Designing an antibody Fv against S-adenosylmethionine decarboxylase proenzyme

The target is S-adenosylmethionine decarboxylase proenzyme from an Actinomycetes bacterium: MSPLAMPRLGRHVVADVDSCTHELLDDAAGLELLLREAARVAGATLLSAHHHRFEPFGASAMCVLSESHISIHTWPELGAATLDAYTCGDHADPRRAIDHVLRVLEPGGVRLVELARGGDSLESRPIPWPSSARA

The starting binder, numbered sequentially along each chain, with H: marking heavy-chain residues, L: light-chain residues and no prefix the target's: VH: EVQLVESGGGLVKPGGSLKLSCAASGFTFVVYWMSWVRQTPEKRLEWVAMITSSGEKTYYPDSVKGRFTISRDNAKNTLYLQMSSLRSEDTAMYYCARLGKQGSGDYWGQGTLVTVSA VL: DIQMTQSPASQSASLGESVTITCLASQTIDNRLAWYQQKPGKSPQLLIYAASNLADGVPSRFSGSGSGTKFSFKISSLQAEDFVSYYCQQSKKLPFTFGGGTKLEIK

The predicted pose of the binder on its target:
Amino acid sequence: MSPLAMPRLGRHVVADVDSCTHELLDDAAGLELLLREAARVAGATLLSAHHHRFEPFGASAMCVLSESHISIHTWPELGAATLDAYTCGDHADPRRAIDHVLRVLEPGGVRLVELARGGDSLESRPIPWPSSARA
Amino acid sequence: EVQLVESGGGLVKPGGSLKLSCAASGFTFVVYWMSWVRQTPEKRLEWVAMITSSGEKTYYPDSVKGRFTISRDNAKNTLYLQMSSLRSEDTAMYYCARLGKQGSGDYWGQGTLVTVSA
Amino acid sequence: DIQMTQSPASQSASLGESVTITCLASQTIDNRLAWYQQKPGKSPQLLIYAASNLADGVPSRFSGSGSGTKFSFKISSLQAEDFVSYYCQQSKKLPFTFGGGTKLEIK
């Protein structure tokens, strides 16, 4: 008997940011170092990390994890970036990865969504930023 | 707590060399750009070196370009400034600073004094 | 290089008064301006970034405004500890440059 329900496979946190420092967003090697540390903070197992520099500006960086991935793509000329962290299982916390990246980039504007991946529908939950614990 | 502690300042004659160090603790050093800022006896502030997180790129104003070299050892959480061909106008308090908050120096050390005189 | 012209170079005021310090940039720096406080014998401390955002832990009596080339920094209701030096700094274009500073003195 094959069940029609798809089990939940993982958590996916995505972020769009703006008002970032141009030079930080154009530092492809530094962005890779940042994602490596974000993987560590998330409790994930890093398998490999990569970056690519674009002309005249911009970068992509990505960490491949046992639990899936973290990535960032930047538009330094706009002060903007998109980033996401996806992890399967319960050990790694993709929200901690994203929070670490945001703490370092210190964007002026942030939009966050968590997606439940797998299952029968793509469920999403907006996340406030900064966290409500600001004092 | 974030701490930056400079060392290596002193008295040196014109044309001489000196290497400054900055020990960092209380934050993830490897993911931040770092800089050296100096303050002259007239109290003027000047960025004199900046380095990317990986150490791949460095930046200098024309006043020190070719004479100063910023470097970092991410395994030791330490920032360096190698100064050579020193001039009397290089006399200043040298601060180690972390780049943050949209390009500002968000944390600074206490400074180390460099005096260049005959 | 972007030249930052800070005025006045010194200012006298009494406790409880308000003061305003200005910085002029030689070309547009959008909102990429920071304000620092420096107490005697200490390193600079960040007060305001991006022209108007208070850094963490900074009292609300400090404020900043402006964009483009003209920027203002205001201290309302001066306290005894506020009579120290202040600097602006642009972070739009390398090399990042500072204003000449303002020393605030008690009358």

All structures and binding outcomes here are computer predictions, not measurements.

Is the predicted effect of H:Gln102Tyr on affinity positive, negative or null? The glutamine, in CDR-H3, only brushes the target's Ser19 and Thr21. The effect is strongly negative, and the starting sequence remains the working design. The variant has no reliable bound pose. A bulky ring may not fit beside this target loop, though such light contacts explain little.

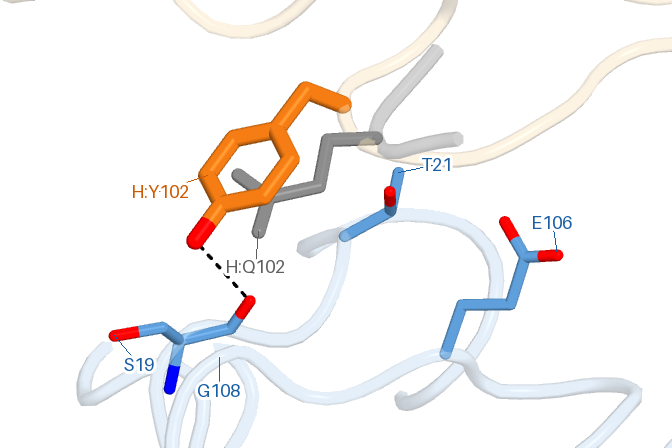
H:Gln102Tyr near Ser19, Thr21 and Glu106, with the old side chain gray, the new one orange and the target's residues blue. The close-ups each come from a single predicted structure, whose polar contacts are dashed; only those that persist from model to model count as bonds in the text.

Suppose we can afford only variants that improve binding: does H:Lys101Ser with L:Arg32Glu qualify? The CDR-H3 lysine packs against Glu106, and the CDR-L1 arginine grazes His22. It does not; predicted binding drops sharply, and no convincing complex forms. Serine offers little surface for packing, and glutamate brings negative charge toward an already acidic site. Either change could be responsible.

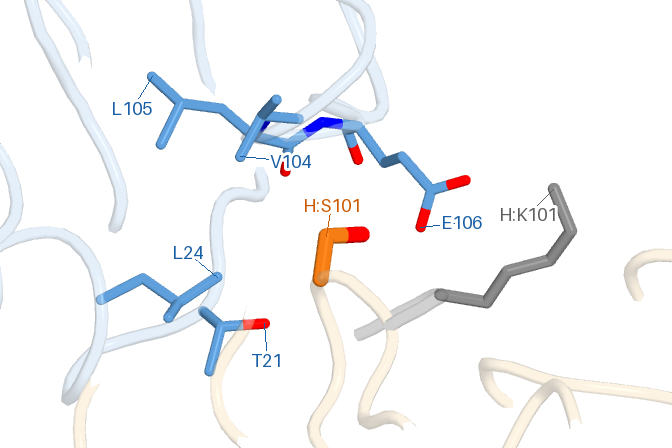
H:Lys101Ser with Thr21, Leu24, Val104 and Glu106, the two designs superimposed.

Does H:Gln102Pro, at the CDR-H3 position that lightly touches Ser19 and Thr21, reduce the binder's predicted affinity? Yes, greatly. The binder can no longer be placed with confidence. Proline restricts the backbone and removes an amide hydrogen, so it may distort the loop. Taken with the tyrosine result, this suggests the position is more demanding than its contacts imply.

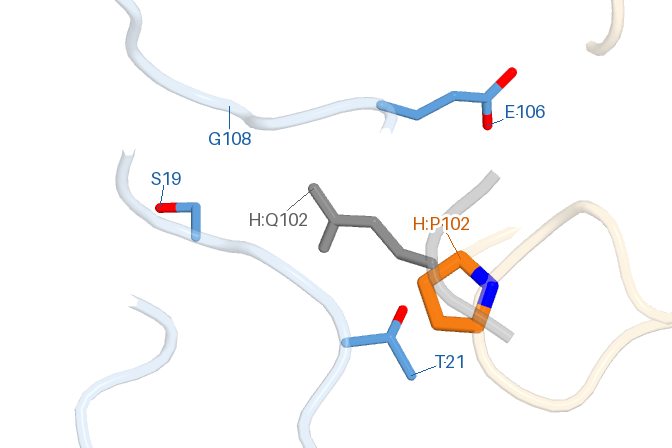
H:Gln102Pro beside Ser19, Thr21 and Glu106.

Is the variant with H:Val31Thr and H:Trp33Arg predicted to strengthen or weaken binding? In CDR-H1, the valine rests on Leu34 and Val104, while the tryptophan lies against Glu23, Leu24 and Asp27 and hydrogen-bonds to Asp27. It is predicted to weaken binding severely, leaving no dependable pose. Arginine might seem suited to the two acids, but it lacks the broad ring that covers Leu24, and threonine puts a hydroxyl against nonpolar side chains. This variant cannot separate the two effects.

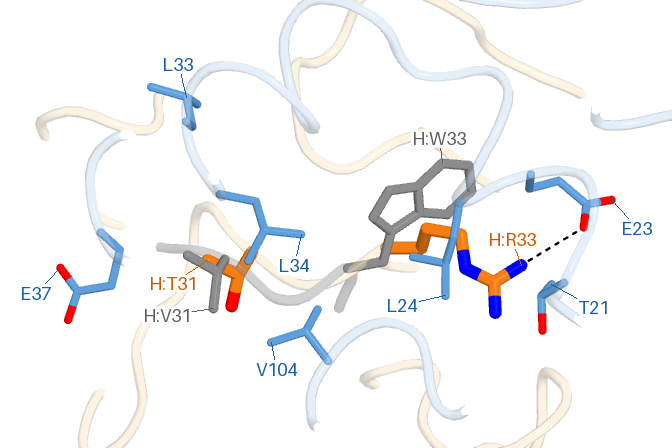
H:Trp33Arg and H:Val31Thr with Glu23, Leu24, Leu34 and Val104.

Does H:Thr52Ser leave the target bound more firmly than the working design does? This CDR-H2 threonine makes only glancing contact with Asp27. Yes, more firmly in the prediction, and the variant becomes the working design. Serine touches Asp27 just as lightly, and the differences appear elsewhere. H:Lys57 hydrogen-bonds to the backbone of Asp26, L:Leu94 packs against Glu23, and H:Glu56 no longer sits close to the like charge of Asp27. Removing a methyl group may let the loop settle more comfortably.

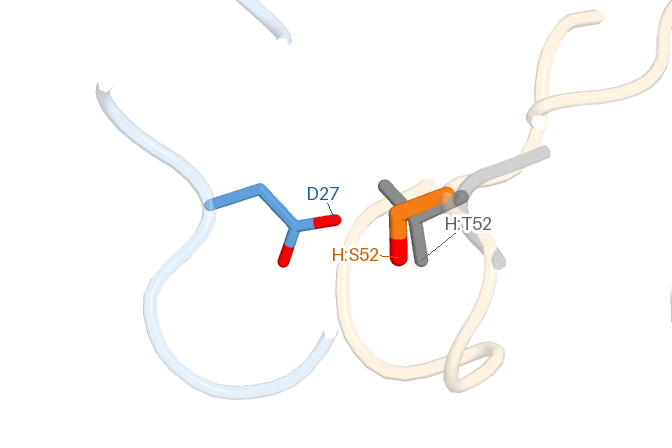
H:Thr52Ser next to Asp27.

Would one anticipate H:Ser53Gly to bind less well than the working design? This neighboring CDR-H2 serine skims Asp27, Gly30 and Leu33. Yes, much weaker binding is anticipated, and the model finds no trustworthy pose. The lost contacts seem too minor to account for that. Glycine may instead loosen a loop that needs to hold its shape.

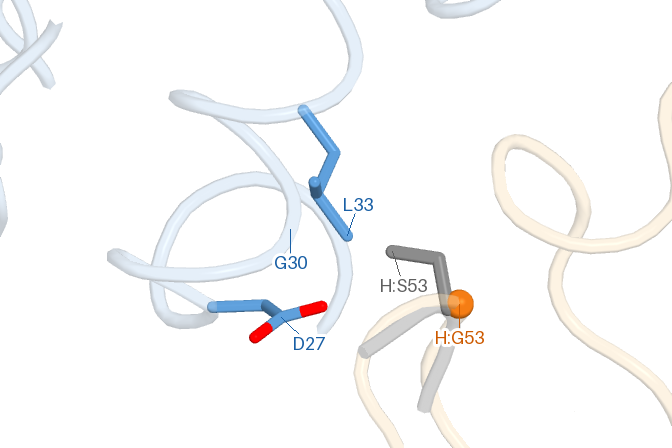
H:Ser53Gly facing Asp27, Gly30 and Leu33.

Is the computed effect of H:Ser54Phe with H:Lys101His positive, negative or null? The CDR-H2 serine packs on Ala29. The lysine now packs on Glu106 and forms both a salt bridge and a backbone hydrogen bond with it. The effect is heavily negative, with no credible complex. Phenylalanine may be too large for the space against the helix at Ala29. Histidine, polar and mostly uncharged, may give up the lysine's contacts without supplying good replacements. Neither change is tested alone.

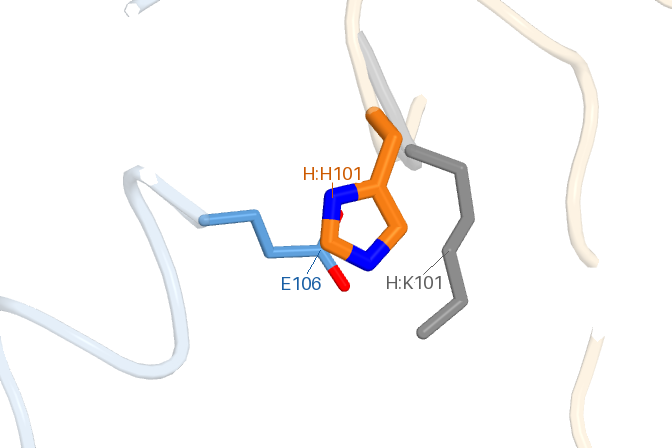
H:Lys101His near Glu106, the two designs superimposed.

If our budget covers only gains in binding, does H:Ser52Glu make the cut? The serine lies at the edge of contact with Asp27. It does not; predicted binding falls steeply and the pose becomes uncertain. A longer, negatively charged side chain near Asp26 and Asp27 probably brings both crowding and repulsion.

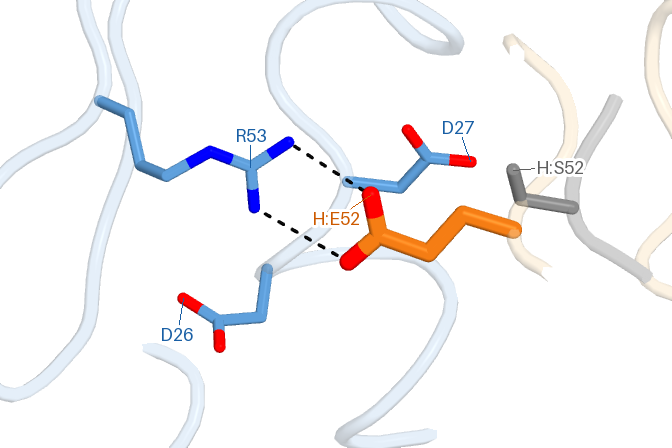
H:Ser52Glu with Asp26, Asp27 and Arg53.

Does H:Ser52Leu, replacing the same serine beside Asp27, lower the modelled affinity? Yes, by a wide margin, again without a reliable pose. Leucine carries no charge, so repulsion cannot be the whole story here. Serine does better than threonine, and both larger residues do far worse than serine, which points to a shortage of room.

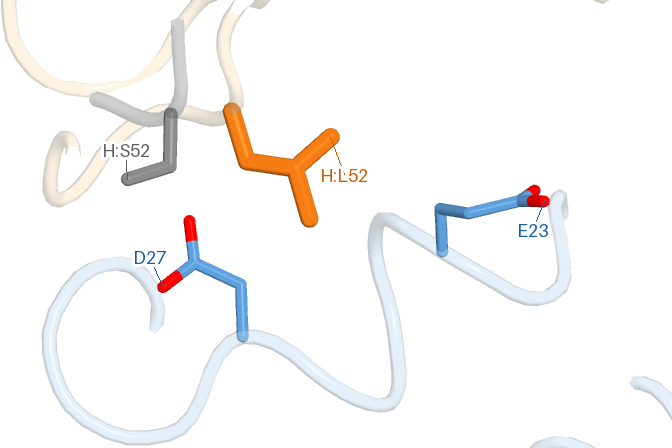
H:Ser52Leu near Glu23 and Asp27.

Is H:Lys101Phe predicted to strengthen or weaken binding? The lysine holds Glu106 through packing, a salt bridge and a backbone hydrogen bond. The change is predicted to strengthen binding greatly, and this variant becomes the working design. The pose shifts, and the ring nestles among Cys20, Leu24, Leu31, Val104 and Leu105, while the residue's backbone hydrogen-bonds with Thr21 and Leu105. H:Thr28 gains a hydrogen bond to Glu37, the backbone of H:Gln102 gains one to Thr21, and H:Tyr59 packs on Glu23, although H:Val30 leaves Leu33.

Burying a large nonpolar ring in this hydrophobic patch is probably worth more than the salt bridge. That would also fit the variants carrying serine or histidine here, since neither residue could fill the patch in the same way.

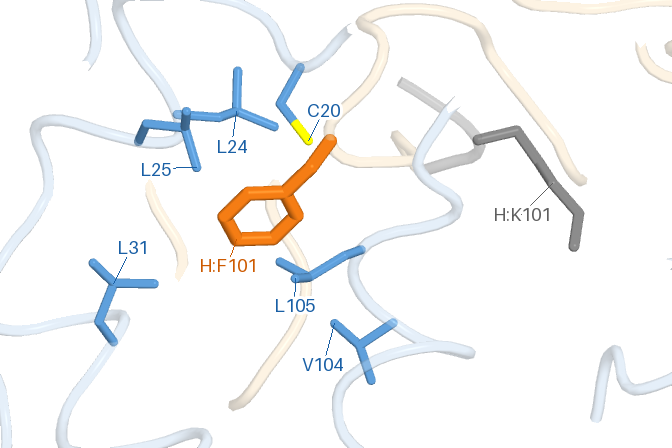
H:Lys101Phe among Cys20, Leu24, Leu31, Val104 and Leu105, the two designs superimposed.

Is the target held more firmly after L:Tyr49Trp than it is by the working design? This framework tyrosine just reaches Glu106 and Pro107. No, far less firmly in the model. Tryptophan packs on Pro107 and Gly108, and H:Gln102 gains hydrogen bonds to the backbones of Ser19 and Glu106. However, H:Phe101 loses its backbone bond with Leu105, H:Tyr59 comes off Glu23, and H:Asp106 stops packing on the target's Glu106. The larger ring may gain contacts at the rim by unseating CDR-H3.

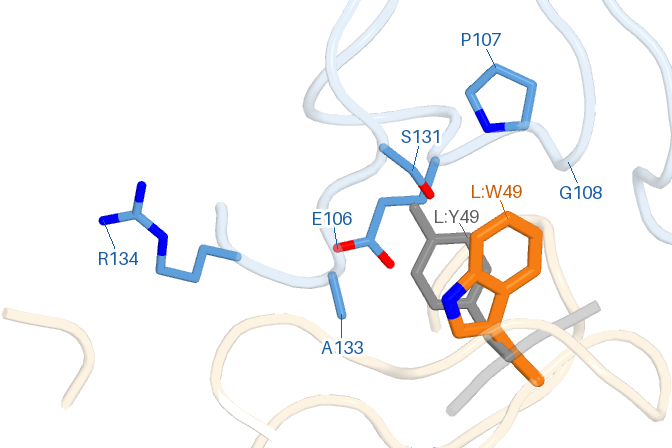
L:Tyr49Trp beside Glu106, Pro107 and Gly108.

Should we expect L:Asn31Asp with L:Tyr49Leu to bind less well than the working design? The CDR-L1 asparagine hydrogen-bonds to Ser19, and the tyrosine grazes Glu106 and Pro107. Yes, far weaker binding is expected. Aspartate keeps the bond to Ser19, while leucine only brushes Glu106. H:Phe101 trades Cys20 for Leu25, the backbone of L:Ser91 loses a hydrogen bond to Thr21, and H:Gln102 gains one to the backbone of Glu106. Added negative charge or poorer support for CDR-H3 could be at fault, but these contacts do not settle which.

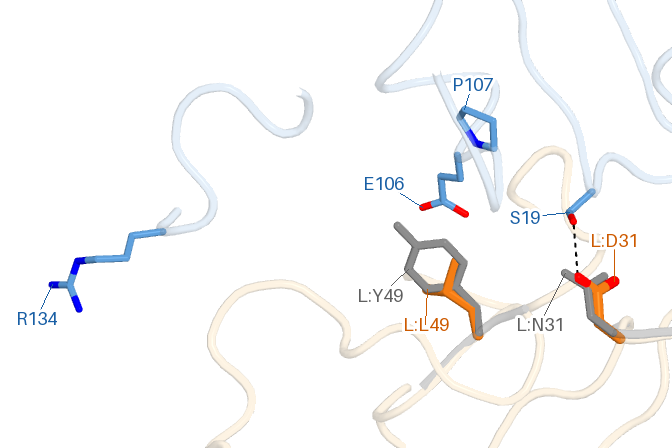
L:Tyr49Leu and L:Asn31Asp with Ser19, Glu106 and Pro107.

Is the predicted effect of H:Thr28Ser with H:Gly103Leu positive, negative or null? The CDR-H1 threonine packs on Glu37 and hydrogen-bonds to it, and the CDR-H3 glycine hardly reaches Thr21. The effect is positive, and both changes enter the working design. Serine keeps the hydrogen bond without the packing, and leucine lies against Thr21 and Glu23. The pose shifts, returning H:Val30 to Leu33 and taking H:Tyr59 off Glu23. H:Phe101 exchanges its backbone bonds with Thr21 for packing and a backbone bond with Glu106. Leucine plausibly fills space that glycine left empty, but the credit belongs to the pair.

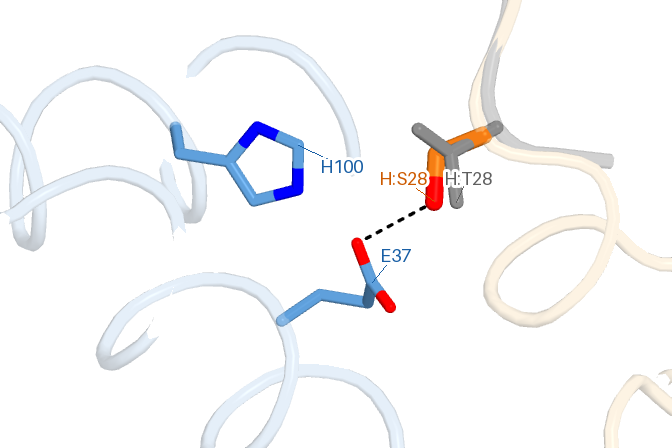
H:Thr28Ser near Glu37 and His100.

With funds only for improvements, does H:Val31Thr alone qualify? The valine now packs against Leu34, Glu37 and Val104. It does not; predicted binding goes far down, and no confident placement remains. Threonine is nearly the same shape as valine, so the likely cost is burying a hydroxyl against a largely nonpolar surface. This change may therefore have been enough to undermine the earlier variant that also carried H:Trp33Arg.

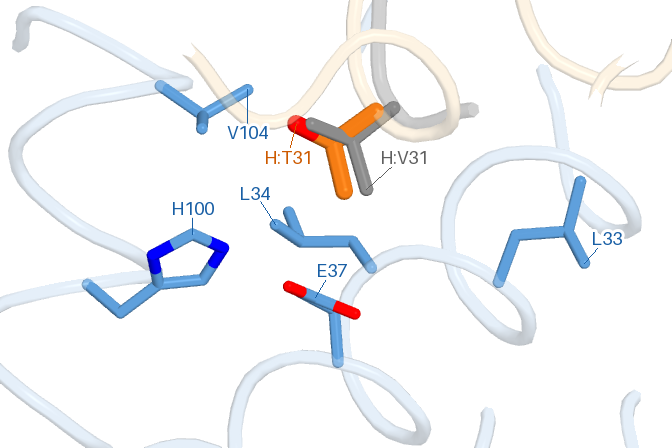
H:Val31Thr facing Leu34, Glu37 and Val104.

The best design overall carries H:Thr28Ser, H:Thr52Ser, H:Lys101Phe and H:Gly103Leu. It is predicted to bind far better than the start, with a confidently modelled interface.

Its sequence is: VH: EVQLVESGGGLVKPGGSLKLSCAASGFSFVVYWMSWVRQTPEKRLEWVAMISSSGEKTYYPDSVKGRFTISRDNAKNTLYLQMSSLRSEDTAMYYCARLGFQLSGDYWGQGTLVTVSA VL: DIQMTQSPASQSASLGESVTITCLASQTIDNRLAWYQQKPGKSPQLLIYAASNLADGVPSRFSGSGSGTKFSFKISSLQAEDFVSYYCQQSKKLPFTFGGGTKLEIK

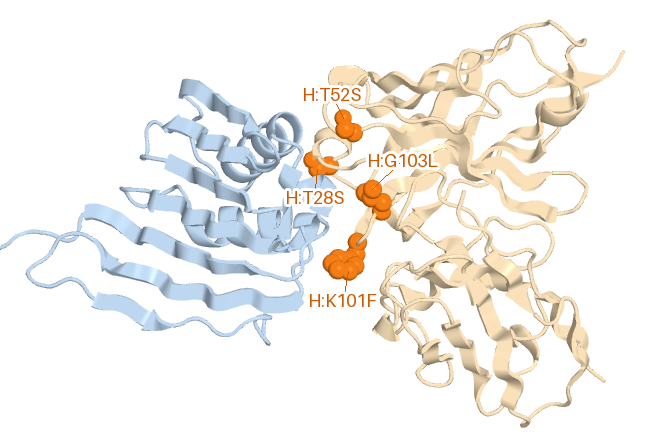
The whole final complex, with the target pale blue, the binder pale orange and the side chains that differ from the start as orange spheres.

Against this target, the predictions favor nonpolar packing by the heavy chain, bordered by polar contacts with acidic residues. The clearest gain comes from a large hydrophobic ring at H:101, where phenylalanine ends up against Cys20 and Glu106. H:Val31 should stay nonpolar against Leu34 and Val104, flanked by H:Val30 on Leu33 and H:Tyr32 on Val104. H:Trp33, never changed alone, covers Glu23 and Leu24 and bonds to Asp27. Small serines suit H:52 and H:53, and glutamine at H:102 bonds through its backbone to Thr21. Leucine at H:103 and a serine at H:28 that bonds to Glu37 are favored together. At the edges, H:Lys57 bonds to the Asp26 backbone, H:Glu56 pairs with Arg53, and L:Arg32 pairs with Glu23, while H:Glu56 and H:Asp106 still sit near the like charges of Asp27 and Glu106.

The predictions argue against a hydroxyl at H:31, bulk at H:52, glycine at H:53, tyrosine or proline at H:102, and tryptophan in place of L:Tyr49. Every variant that adds an acidic residue also fares badly, though charge is never shown to be the sole cause.